# A helical minibinder against a Mor domain protein

The target is a Mor transcription activator domain-containing protein from Saprospirales, possibly just one domain of it.

Target sequence: MDGNRKHILDKFQEHLSENFDNWCRSQGVTKSDDRLVTYIIDQELIPPVQIQRYAILREYDKLSRQPAFQKSQSVNILAHRFNISERTVWNILKNGNMDGRKT

Starting binder, 69 residues: SDEITEEEFEEMVELFEEIAEEIEKNGKSGNTEAAIFAIVFAMIVLGEYEDENPELYDRLLDLLFKLVQ

The predicted pose of the binder on its target:
């Protein structure tokens, strides 16, 4: 039942761990979890658009907690900060709870 | 072409939810390297069906970054 999926996860982990070790060695750095996550992002194992979407949602949450919060101003700030259109930011905020598809 | 069945995907989602719960419980006290690998694996699988479980995907991504903060 779960044996085959567990084996595949273990092989994925073994391969990725070896590649990360080699990368650290080539860069002259010691391993760390922060560097592992950086490596994972650099290898685009997580689609870059999903990283950007997450960052925008997090930054919006921070802006929304400020006393002078205004949604349209926040959208403008985020569009400039991430170098994307305001329409894209509105779509990310609208779709963050439902049809989370992006282009 | 070789898509998994809906039942198989549901089982994987249940596994990924359990992984998320375990990581949330253990935080940085657990084996964080293993947690990062498990998160990335789950996100790759969920990414093939990105419209199906957006909340779990976001939860896992949040955990990934929290582990290294």
């Amino acid at each position: 039942m779960d044996g085959n999926r567990k084996h595949i996860l273990d092989k994925f982990q073994e391969h990725l761990s070896e590649n990360f070790d080699n990368w650290c060695r080539s860069q002259g750095v010691t391993k760390s979890d922060d560097r592992l996550v950086t490596y994972i992002i650099d290898q685009e194992l997580i689609p870059p658009v999903q990283i950007q979407r997450y960052a925008i949602l997090r930054e919006y949450d921070k802006l929304s907690r400020q006393p002078a919060f205004q949604k349209s101003q926040s959208v403008n700030i985020l569009a400039h900060r991430f170098n994307i259109s305001e329409r894209t930011v509105w779509n990310i905020l609208k779709n963050g709870n439902m049809d989370g598809r992006k282009t | 072409s070789d898509e998994i069945t809906e039942e198989e995907f549901e089982e994987m989602v249940e596994l990924f939810e359990e992984i998320a719960e375990e990581i949330e419980k253990n935080g940085k006290s657990g084996n964080t390297e293993a947690a990062i690998f498990a998160i990335v694996f789950a996100m790759i699988v969920l990414g093939e069906y990105e419209d199906e479980n957006p909340e779990l995907y976001d939860r896992l991504l949040d955990l990934l970054f929290k582990l290294v903060q």

All structures and outcomes here are computer predictions, and none has been measured.

The binder has three helices. Helix 2 lays Ile36, Phe37, Val40, Phe41, Met43 and Ile44 across a largely hydrophobic target surface that includes Phe12, Leu16, Leu36 and Ile46. Helix 3 sets Leu61, Leu64, Phe65 and Val68 along the target's Val37, Ile41 and Tyr54 region, while helix 1 reaches the target's Arg5 through Met12. Every mutation is in the binder, and each mutant is built on the current lead, the best design so far.

## The hydrophobic face and the helix 1 edge

Ile36 to Val, together with Leu61 to Phe, is predicted to leave affinity as it is. The shorter Val36 keeps the target's Leu36 but loses Asp33 and Val37. Phe61 adds the target's Ile46, Gln50 and Ile51 to leucine's contact with Tyr54. Gains and losses may cancel, and the starting design stays the lead.

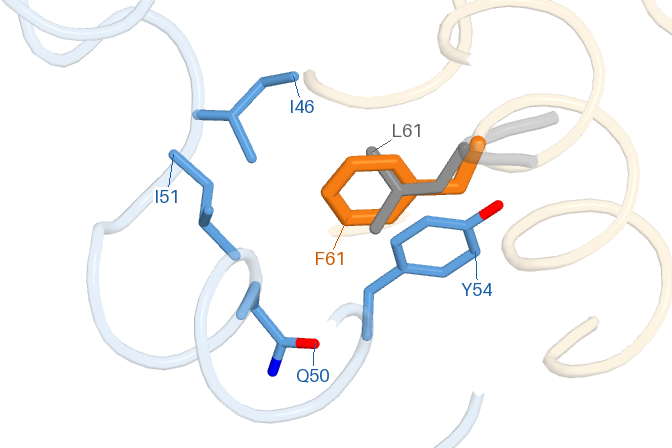
Binder Leu61 to Phe beside target Ile46, Gln50, Ile51 and Tyr54, with the old side chain gray, the new one orange and the target's residues blue. The close-ups each come from a single predicted structure, whose polar contacts are dashed; the text counts only contacts that most of the models share.

Leu15 to Asp, compared with the current lead, is predicted to enhance affinity. Leucine has no steady partner, whereas aspartate forms a salt bridge with the target's Arg5, hydrogen-bonds to the backbone of Asp2 and touches Met1. The binder's Phe16 and Phe41 also settle against Arg5. A small acid seems well suited to this polar edge, and the mutant becomes the lead.

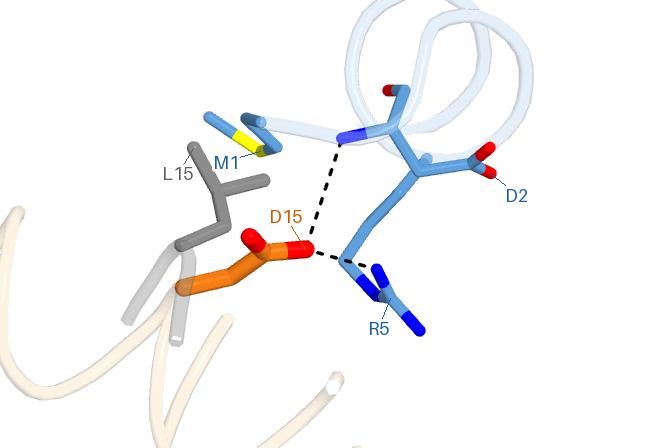
Binder Leu15 to Asp with target Met1, Asp2 and Arg5.

## Helix 3 and its surroundings

The mutant combining Glu33 to Lys and Asp58 to Pro shows poorer predicted binding. Salt bridges to the target's Lys31 and Arg53, respectively, disappear, and both new residues only graze the surface. Proline may also disturb helix 3, but the blame cannot be divided.

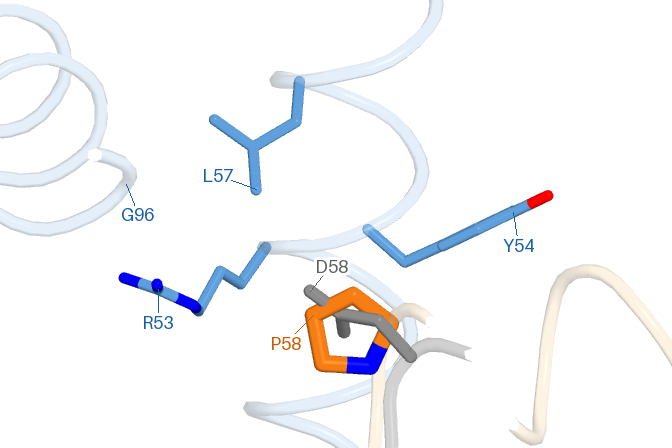
Binder Asp58 to Pro with target Arg53, Tyr54, Leu57 and Gly96.

Leu64 to Trp produces far looser binding in the model. Leucine rests on the target's Val37, but with tryptophan no reliable bound arrangement emerges. The large ring may simply not fit.

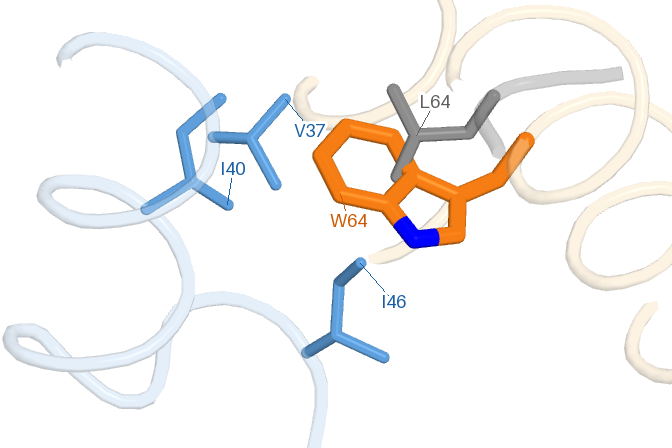
Binder Leu64 to Trp with target Val37, Ile40 and Ile46.

Once Leu64 is changed to Lys instead, the predicted interaction is severely undermined, and again the binder's placement is uncertain. Lysine would put a charge against the target's nonpolar Val37. Together, these two mutants suggest that the site needs both modest size and hydrophobic character.

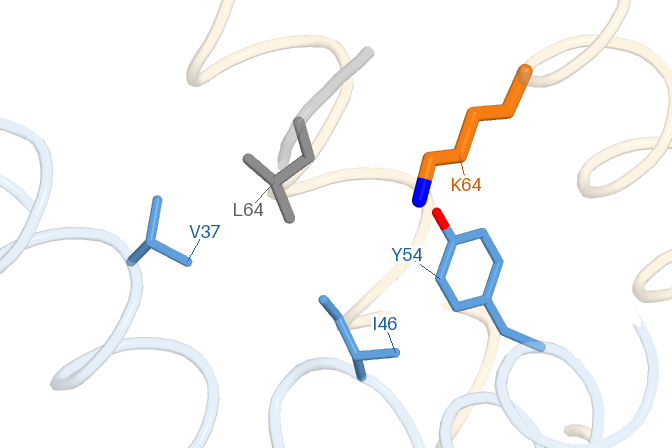
Binder Leu64 to Lys, laid onto the earlier design's pose, with target Val37, Ile46 and Tyr54.

Glu33 to Arg with Phe65 to Tyr greatly weakens predicted affinity. With no trustworthy pose, we can reason only from the old contacts. Arginine reverses the charge that pairs with the target's Lys31, and tyrosine adds a hydroxyl to a ring packed against the target's Ile41 and Tyr54. Either could be costly.

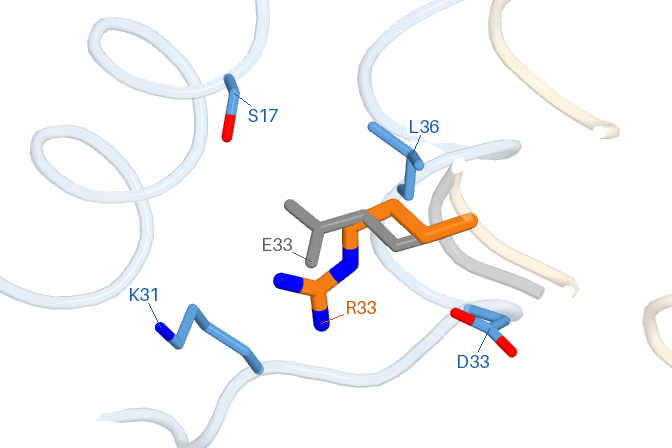
Binder Glu33 to Arg with target Ser17, Lys31, Asp33 and Leu36.

Phe16 to Tyr plus Tyr57 to His is expected to reduce affinity relative to the current lead. His57 replaces packing on the target's Gln50 with a hydrogen bond. Tyr16, however, only brushes the target's Met1 and Arg5, and the binder's Asp15 loses its backbone hydrogen bond. The new bond may not make up for a loosened helix 1.

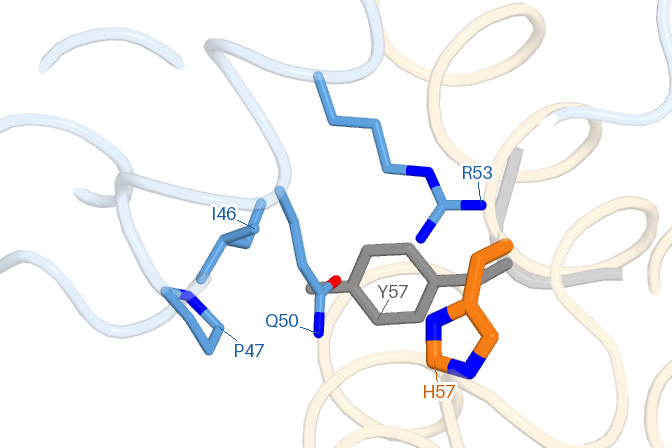
Binder Tyr57 to His with target Ile46, Pro47, Gln50 and Arg53.

## The loop before helix 3 and the central contacts

The Glu50 to Thr, Pro54 to Glu mutant shows essentially unchanged predicted binding. Thr50 gives up a hydrogen bond to the target's Gln50, while Glu54 makes a salt bridge with the target's Arg53, which proline scarcely reaches. This looks like an even trade, and neither mutation is kept.

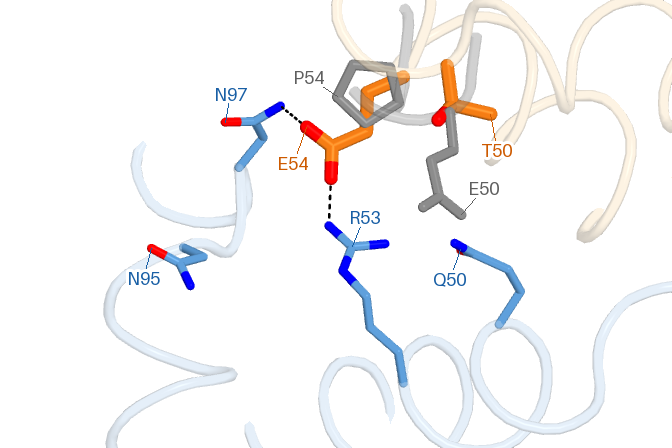
Binder Pro54 to Glu and Glu50 to Thr with target Gln50, Arg53, Asn95 and Asn97.

Phe37 to Ile with Pro54 to Tyr produces tighter modelled binding than the current lead. Ile37 keeps the target's Gln13 and Leu16, drops Ser17 and Leu36, and gains Phe12. The binder's new Tyr54 packs on the target's Arg53, and aromatic rings often pair well with arginine. Either mutation could account for the gain, and both are carried forward.

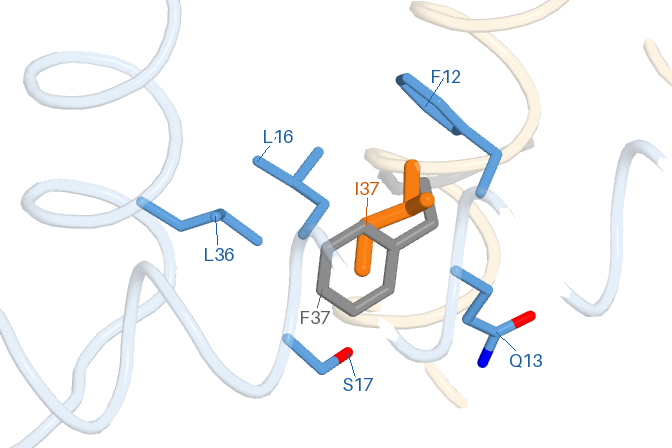
Binder Phe37 to Ile with target Phe12, Gln13, Leu16, Ser17 and Leu36.

Once Asp15 to Glu and Phe65 to Ile are made, the computed interaction is badly undermined. Glu15 has the same charge as aspartate, yet loses the salt bridge to the target's Arg5 and the backbone bond to Asp2. Ile65 keeps the target's Tyr54 but no longer reaches Val37 or Ile41. Even conservative swaps can break contacts that depend on length and shape.

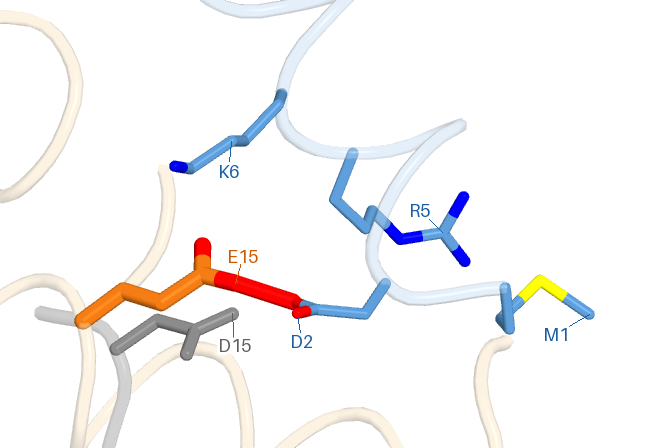
Binder Asp15 to Glu with target Met1, Asp2, Arg5 and Lys6.

Ile36 to Leu leaves predicted affinity about where it is. Leucine covers the same target residues, Asp33, Leu36 and Val37, so the exact branching seems unimportant. The lead keeps isoleucine.

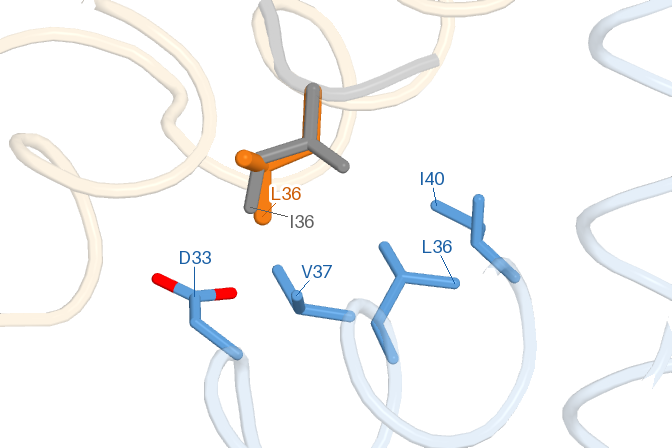
Binder Ile36 to Leu with target Asp33, Leu36, Val37 and Ile40.

Ile37 to Leu, compared with the current lead, is predicted to preserve affinity. Leucine holds the target's Gln13 and Leu16 and exchanges Phe12 for Ser17 and Leu36. The Phe12 contact therefore appears dispensable at this position, though Ile37 stays.

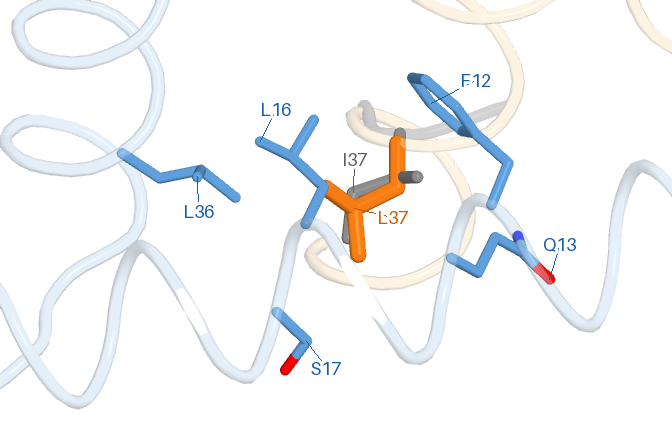
Binder Ile37 to Leu with target Phe12, Gln13, Leu16, Ser17 and Leu36.

## Around the target's Arg5, Gln50 and Tyr54

The Phe16 to Trp, Leu61 to Ile mutant shows much poorer predicted binding. Local contacts explain little: Trp16 still packs on the target's Arg5, and Ile61 keeps Tyr54 and adds Gln50. Nearby, though, the binder's Met12 loses Arg5 and its Asp15 loses Met1 and Asp2, so the bulkier ring may displace helix 1.

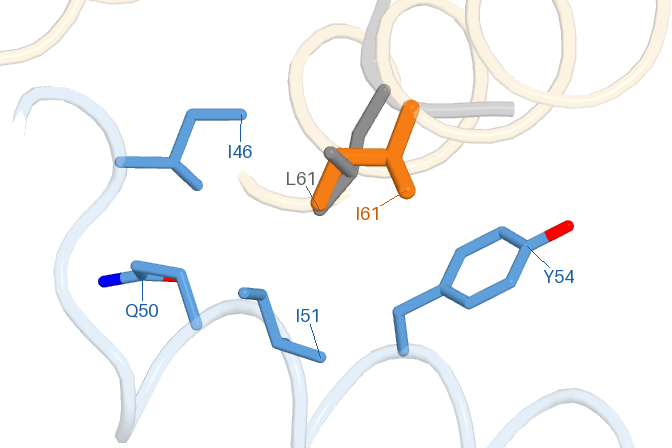
Binder Leu61 to Ile with target Ile46, Gln50, Ile51 and Tyr54.

Asp58 to Glu produces roughly equivalent binding in the model. The longer side chain trades the salt bridge with the target's Arg53 for packing on the target's Tyr54. That bridge seems replaceable, and the lead is unchanged.

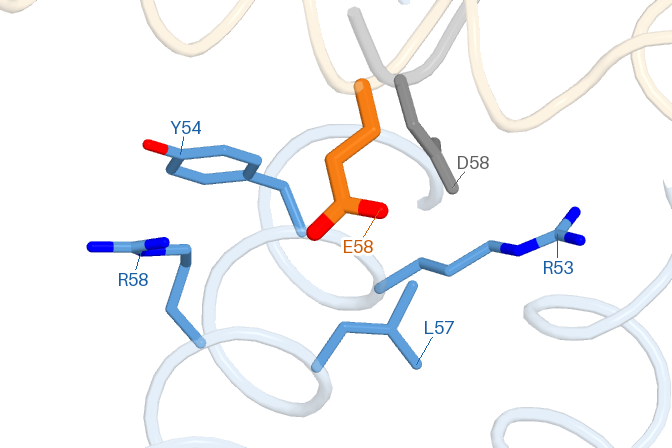
Binder Asp58 to Glu with target Arg53, Tyr54, Leu57 and Arg58.

Once Met12 to Asp and Gly47 to Glu are made, the predicted interaction is strengthened. Where methionine only packs on the target's Arg5, Asp12 forms a salt bridge, taking over from the binder's Asp15, which now bonds to the backbone of the target's Met1. Glu47 packs on the target's Pro47 and hydrogen-bonds to Gln50, where glycine has no steady contact. Both plausibly help, and the pair enters the lead.

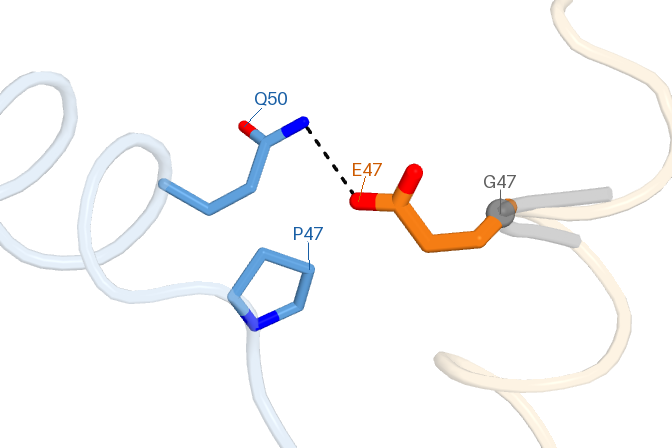
Binder Gly47 to Glu with target Pro47 and Gln50.

## Helix 2 and its flanks

Ile36 to Glu with Phe41 to Asn sharply weakens predicted affinity, and no dependable pose remains. Glutamate would bring a negative charge beside the target's Asp33, Leu36 and Val37. Asparagine removes the ring that covers the target's Arg5, Ile8, Leu9 and Phe12. Making both sites polar probably dismantles the hydrophobic center.

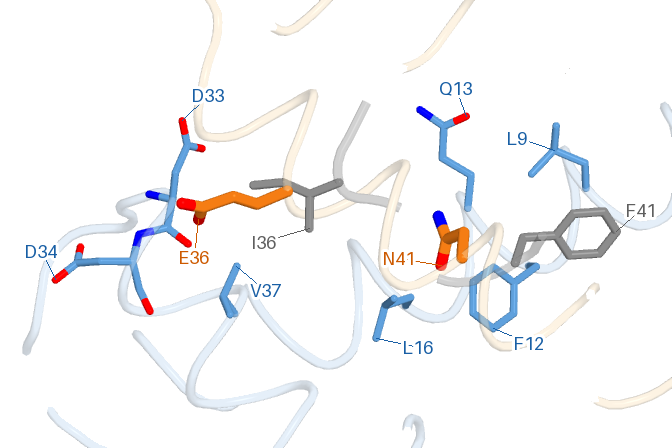
Binder Ile36 to Glu and Phe41 to Asn, laid onto the earlier design's pose, with target Leu9, Phe12, Gln13, Leu16, Asp33, Asp34 and Val37.

Asp15 to Arg plus Leu61 to His is expected to reduce affinity relative to the current lead. Arg15 loses the hold on the target's Met1 and only skims Leu9, perhaps repelled by the target's Arg5. His61 keeps the target's Tyr54 and adds Ile51, but brings a polar ring to a hydrophobic spot. Either may contribute.

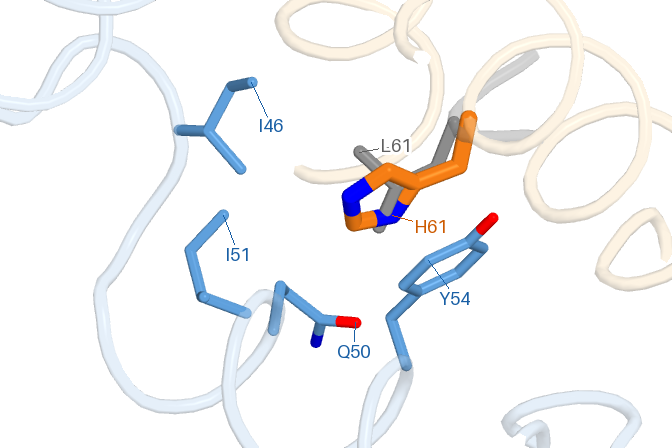
Binder Leu61 to His with target Ile46, Gln50, Ile51 and Tyr54.

The Met43 to Phe mutant shows far poorer predicted binding. Phenylalanine keeps the target's Ile46 and adds Pro47, so its own contacts do not explain the drop. The binder's Asp15 loses the target's Met1, which suggests that the rigid ring shifts the binder where flexible methionine can adapt.

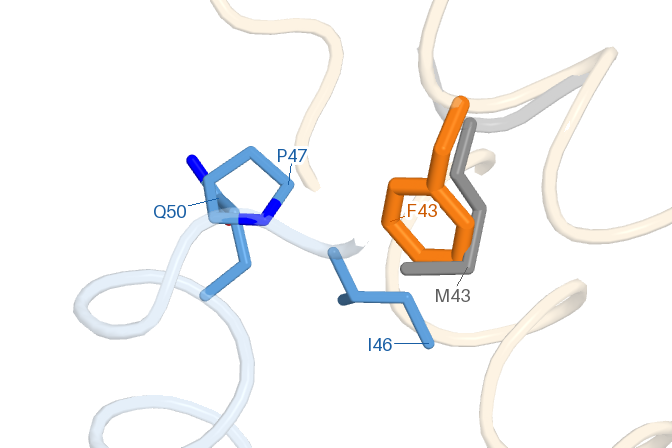
Binder Met43 to Phe with target Ile46, Pro47 and Gln50.

## What the target wants from a binder

The best design carries Met12 to Asp, Leu15 to Asp, Phe37 to Ile, Gly47 to Glu and Pro54 to Tyr. It is predicted to bind far better than the starting design, with a confidently modelled interface.

Final sequence: SDEITEEEFEEDVEDFEEIAEEIEKNGKSGNTEAAIIAIVFAMIVLEEYEDENYELYDRLLDLLFKLVQ

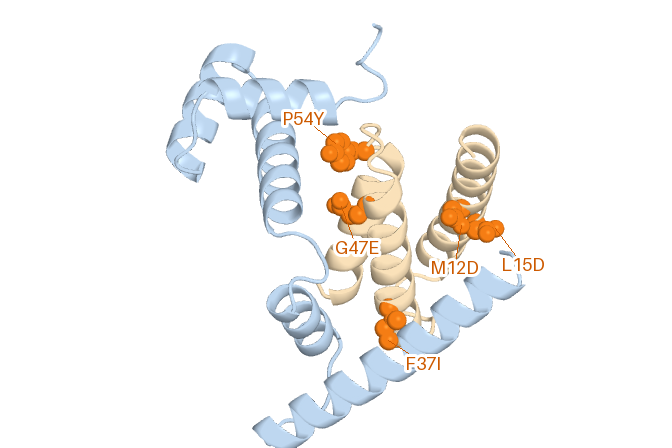
The final complex, with the target pale blue, the binder pale orange and the side chains that differ from the start as orange spheres.

The predictions favor a hydrophobic center built from binder positions 36, 37, 40, 41, 43 and 44 on helix 2 and 61, 64, 65 and 68 on helix 3. Positions 36 and 37 accept isoleucine or leucine. Met43 and Leu64 are best left alone, as are Phe41 and Phe65, although those two are only changed in pairs.

At the edges, the predictions favor short acids at binder positions 12 and 15, facing the target's Arg5 and N-terminus. Asp15 has the clearest support, since it helps on its own. Glu47 near the target's Gln50 and Tyr54 against the target's Arg53 each arrive in a favorable pair, and position 58 takes either acid.

The changes to avoid are large rings at binder positions 43 and 64 and charged or polar groups in the center. With less certainty, the predictions also disfavor positive charge at 15 or 33, proline at 58 and anything larger than phenylalanine at 16.